Designing a minibinder against a carboxymuconolactone decarboxylase family protein

The target, a carboxymuconolactone decarboxylase family protein from Lactobacillales: MLETMPSNQKHLATFLADNCFGDYFTREGLTAQERELLIVAMLASMGGADVQLKGHIRNNDRIGNKKERLIETITILLPFIGYPRTLTALTCINEILPEKNKSSEKSSGVKSRSNLKNN

The starting binder, 63 residues long: GISEYEIIKEVLEIAYQFSNDNPEVFRKLVRGGYNFLKANGLIDDSITLEDMLEMFFRMKRSR

The site is largely helical and hydrophobic. The binder's first helix lies against target Leu38, Ile39 and Met42 and forms a salt bridge with Arg35, while its second reaches target Met46, Leu77 and Phe80. All structures and outcomes here are computed predictions, untested by experiment.

Does mutating isoleucine 2 to threonine and methionine 59 to tryptophan damage binding? It does; predicted binding suffers badly. Binder Ile2 originally touches target Leu30, and binder Met59 meets target Phe21. The candidate cannot be placed reliably, and neither mutation can be blamed alone.

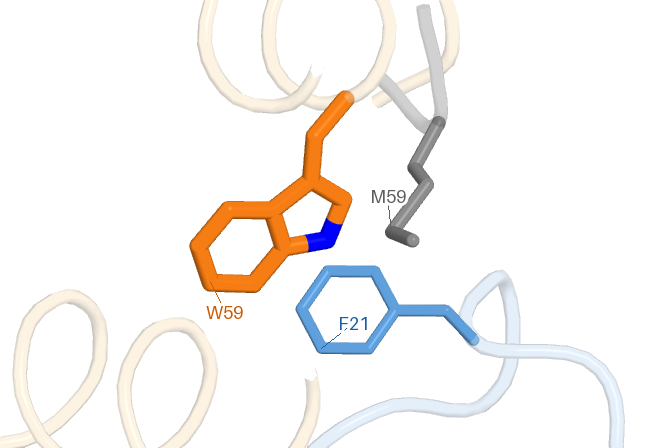
Methionine 59 to tryptophan on the earlier pose, with the old side chain gray, the new one orange and target Phe21 blue. Here and below, any dashes link polar atoms that lie close in one sampled model; the text follows the consensus of the predictions, so the two can differ.

Does isoleucine 14 to glutamate loosen the binder's hold? Yes, the modelled hold is greatly reduced. Binder Ile14 nestles among target Leu38, Ile39 and Met42, where burying a charge is probably costly. No dependable pose remains.

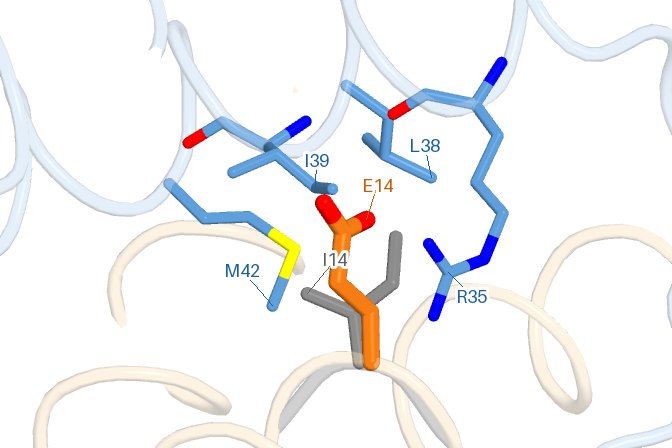
Isoleucine 14 to glutamate, overlaid on the earlier pose beside target Leu38, Ile39 and Met42.

Is isoleucine 14 to methionine with leucine 29 to isoleucine an improvement? No, it's a large predicted step backward. Both original residues contact target Met42, and the candidate's placement is uncertain. The replacements are still hydrophobic, which suggests that shape matters too.

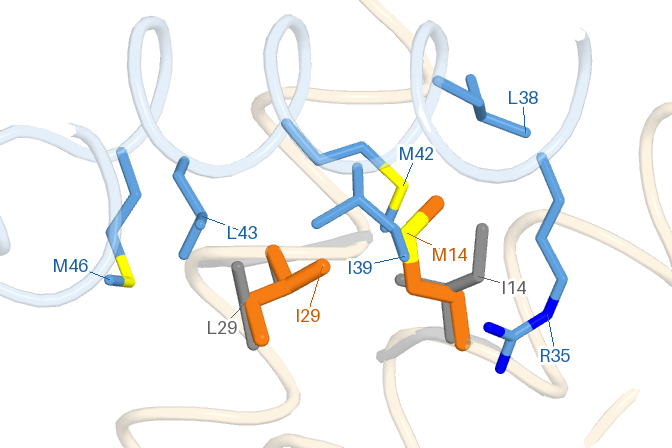
Isoleucine 14 to methionine and leucine 29 to isoleucine, overlaid near target Leu38, Met42 and Met46.

Do leucine 12 to aspartate and phenylalanine 36 to tryptophan harm binding? They do, severely, in the prediction. Binder Leu12 has no steady partner, but Phe36 sits among target Leu38, Ala41, Thr73 and Leu77. No convincing pose emerges; the larger ring may crowd the site, or aspartate may destabilize the first helix.

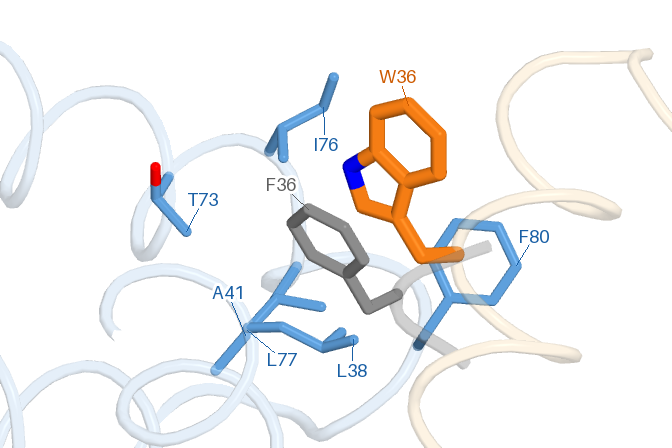
Phenylalanine 36 to tryptophan, overlaid among target Leu38, Ala41, Thr73 and Leu77.

Does tyrosine 34 to leucine weaken the hold? No, the predicted hold becomes firmer, making this the current lead. Neither side chain touches the target consistently. The pose shifts and binder Glu10 leaves target Leu38, but the contacts do not explain the gain.

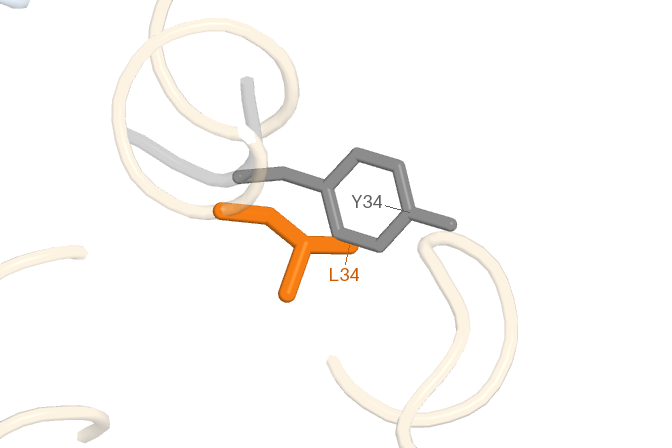
Tyrosine 34 to leucine, with no target residue near enough to draw.

Is phenylalanine 18 to tyrosine with glycine 33 to leucine better than the current lead? No, it's predicted to be far worse. In the lead, binder Phe18 meets target Ile39, Leu43, Gln52 and His56, while binder Gly33 grazes target Leu38 and Met42. The candidate has no trustworthy placement, perhaps because the hydroxyl or the leucine lacks room.

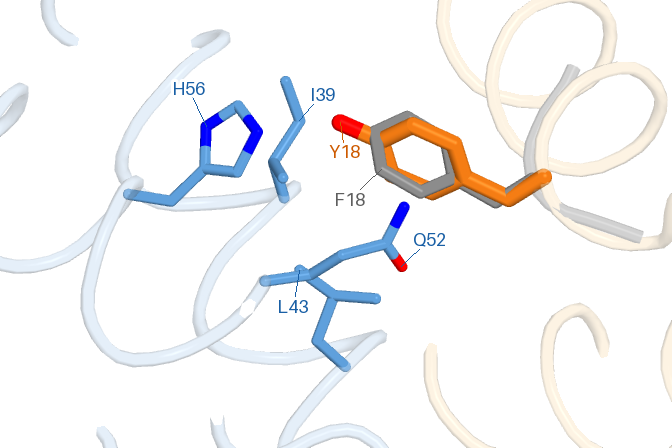
Phenylalanine 18 to tyrosine, overlaid beside target Ile39, Leu43, Gln52 and His56.

Does leucine 29 to methionine damage binding? It does; computed binding suffers. Both side chains touch target Met42, Leu43 and Met46, although the pose shifts. The unchanged partners leave the loss unexplained.

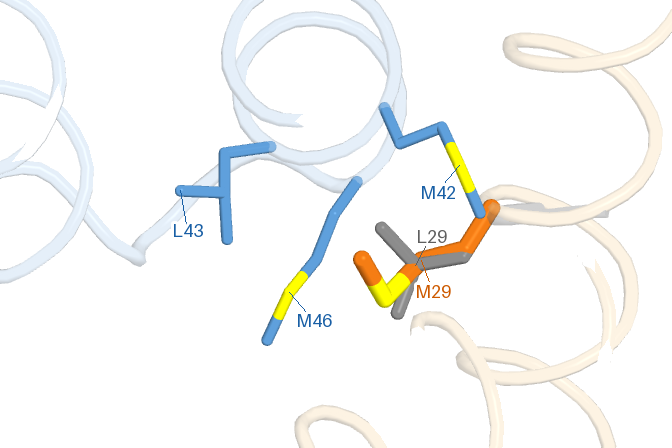
Leucine 29 to methionine in the new pose, with target Met42, Leu43 and Met46.

Does isoleucine 14 to tyrosine reduce the binder's grip? Yes, the expected grip falls sharply. Binder Ile14 fits among target Arg35, Leu38, Ile39 and Met42, whereas tyrosine yields no reliable pose. Together with the glutamate result, this suggests a pocket suited to a compact hydrophobic residue.

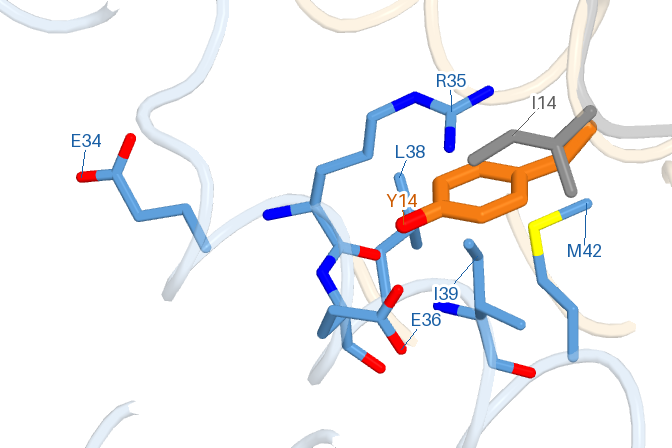
Isoleucine 14 to tyrosine, overlaid among target Arg35, Leu38, Ile39 and Met42.

Is glutamate 10 to isoleucine with leucine 29 to isoleucine an advance? No, it's a major predicted setback, with no settled pose. Isoleucine cannot replace binder Glu10's salt bridge to target Arg35. However, the second mutation, facing target Met42, Leu43 and Met46, also appears in an earlier losing pair, so either could be responsible.

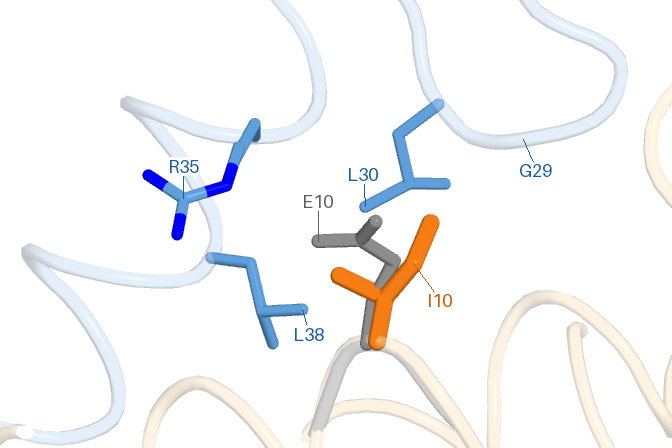
Glutamate 10 to isoleucine, overlaid near target Leu30 and Arg35.

Do tyrosine 16 to aspartate and asparagine 35 to isoleucine hurt binding? They don't; predicted binding improves, and both are carried forward. Binder position 16 has no lasting contact either way. Binder Ile35 keeps asparagine's contact with target Phe80 and adds Ile81, plausibly a better match for that nonpolar surface, though neither mutation is tested alone.

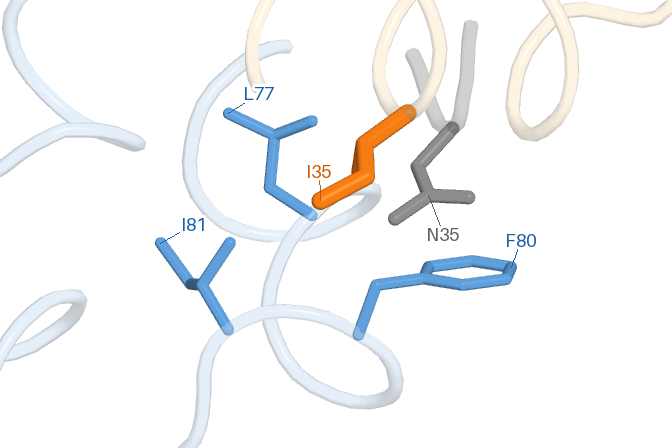
Asparagine 35 to isoleucine, beside target Leu77, Phe80 and Ile81.

Do lysine 28 to arginine and glycine 32 to valine loosen the hold? No, the modelled hold tightens, and both join the current lead. Binder Gly32 only brushes target Met42 and Ser45, whereas valine, in a shifted pose, rests against target Ala41, Met42 and Leu77. Binder position 28 trades target Met46 for Ser45 and lies near the like charge of target Arg85. Valine may be filling a hydrophobic gap, but the credit cannot be separated.

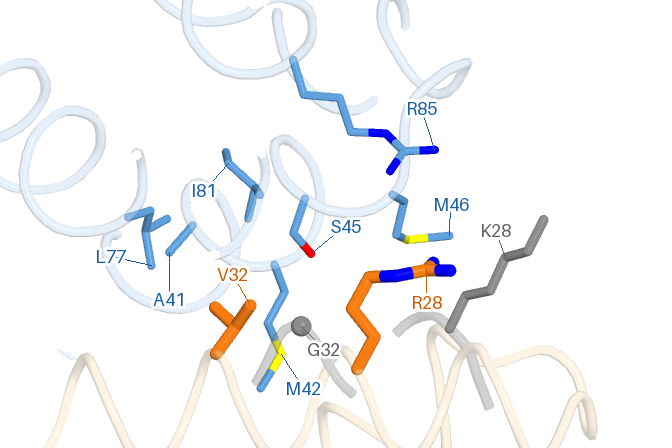
Glycine 32 to valine and lysine 28 to arginine, with target Ala41, Met42, Ser45, Leu77 and Arg85.

Is valine 11 to histidine with phenylalanine 18 to arginine an improvement? No, the prediction is far poorer. Binder Val11 covers target Leu38, and binder Phe18 covers target Ile39 and Leu43. Polar replacements probably suit these surfaces badly, and the candidate cannot be positioned with confidence.

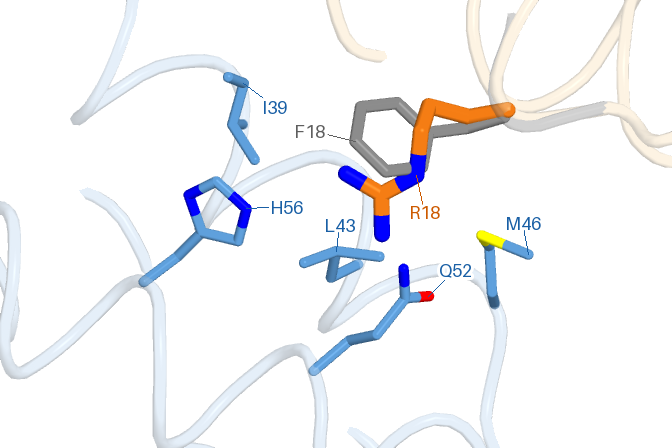
Phenylalanine 18 to arginine, overlaid near target Ile39, Leu43 and His56.

Does valine 11 to alanine damage binding? It does; predicted binding drops steeply. The binder shifts, with position 11 leaving target Leu38 for Phe15, and contacts are lost along the target's Glu28 to Leu30 loop. Valine's shape seems to help seat the first helix.

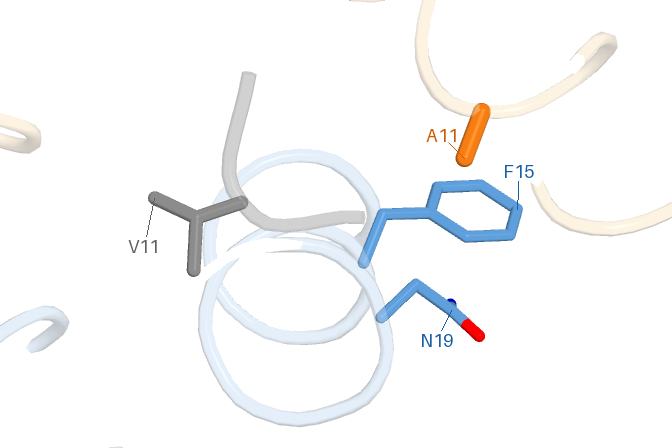
Valine 11 to alanine in the new pose, with target Phe15 and Asn19.

Do alanine 15 to leucine and alanine 39 to glycine reduce the hold? Yes, the computed hold is much weaker. The pose moves, binder position 15 loses target Met42, and position 39 loses target Ile76. Leucine may be too bulky, or glycine may loosen the second helix.

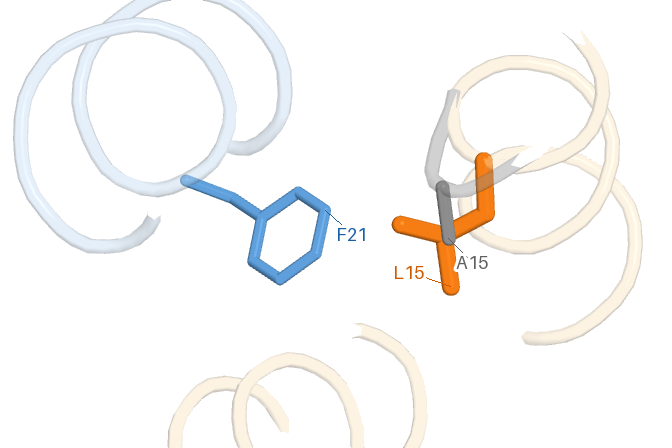
Alanine 15 to leucine in the new pose, with target Phe21.

Is glutamate 10 to aspartate better than the current lead? No, it's predicted to be on par, so glutamate stays. Aspartate preserves the hydrogen bond to target Leu30's backbone and the salt bridge with Arg35, suggesting that the carboxylate matters more than its reach.

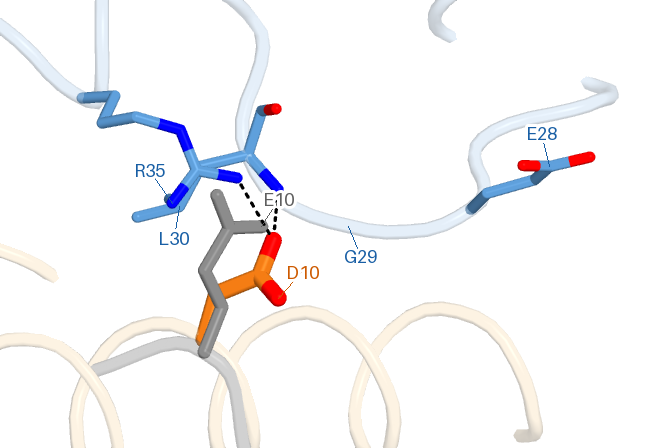
Glutamate 10 to aspartate, beside target Glu28, Gly29, Leu30 and Arg35.

Do valine 11 to tryptophan and phenylalanine 36 to threonine impair binding? They do; modelled binding suffers greatly. Tryptophan keeps target Leu38 and adds Met42, while threonine keeps target Leu38 but exchanges Leu37 and Thr73 for Ala41. Binder Ala15 and Val32 both lose target Met42, so crowding by tryptophan or the missing phenyl ring could be responsible.

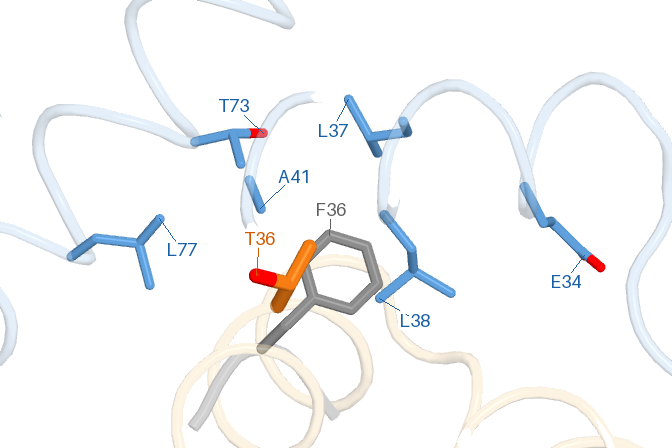
Phenylalanine 36 to threonine, among target Leu37, Leu38, Ala41 and Thr73.

The best design carries tyrosine 16 to aspartate, lysine 28 to arginine, glycine 32 to valine, tyrosine 34 to leucine and asparagine 35 to isoleucine. It is predicted to bind far better than the start, with a confidently modelled interface.

Its sequence: GISEYEIIKEVLEIADQFSNDNPEVFRRLVRVGLIFLKANGLIDDSITLEDMLEMFFRMKRSR

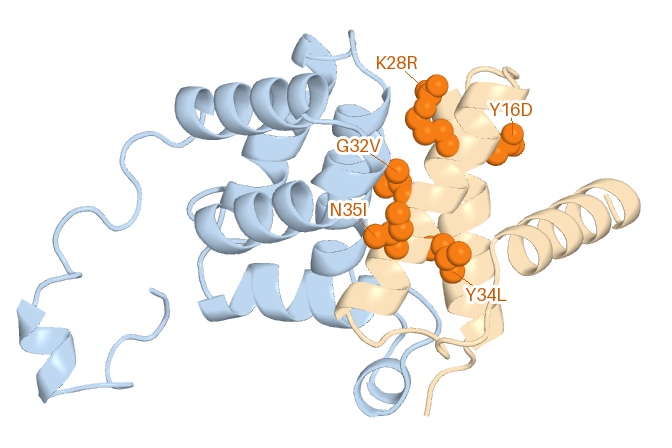
The whole complex, with the target pale blue, the binder pale orange and the mutated side chains as orange spheres.

What does this target want from a binder? The predictions favor closely fitted hydrophobic side chains on two helices. On the binder's first helix, Val11, Ile14, Ala15 and Phe18 cover target Leu38, Ile39, Met42 and Leu43. Beside them, either acidic residue at binder position 10 engages target Arg35 and the backbone of Leu30.

On the second helix, they favor binder Leu29 against target Met42 and Met46, an aromatic Phe36 against target Leu37, Leu38 and Thr73, and a small Ala39 against target Ile76. Branched hydrophobic residues at binder positions 32 and 35 cover target Ala41, Leu77 and Phe80, although each arrives with a companion mutation. Binder Leu34 helps without steady contact.

The predictions argue against charge or a large ring at binder position 14, alanine at 11 and methionine at 29. Paired mutations also cast doubt, less directly, on polar residues at 18, extra bulk at 15 or 33, and resizing position 36.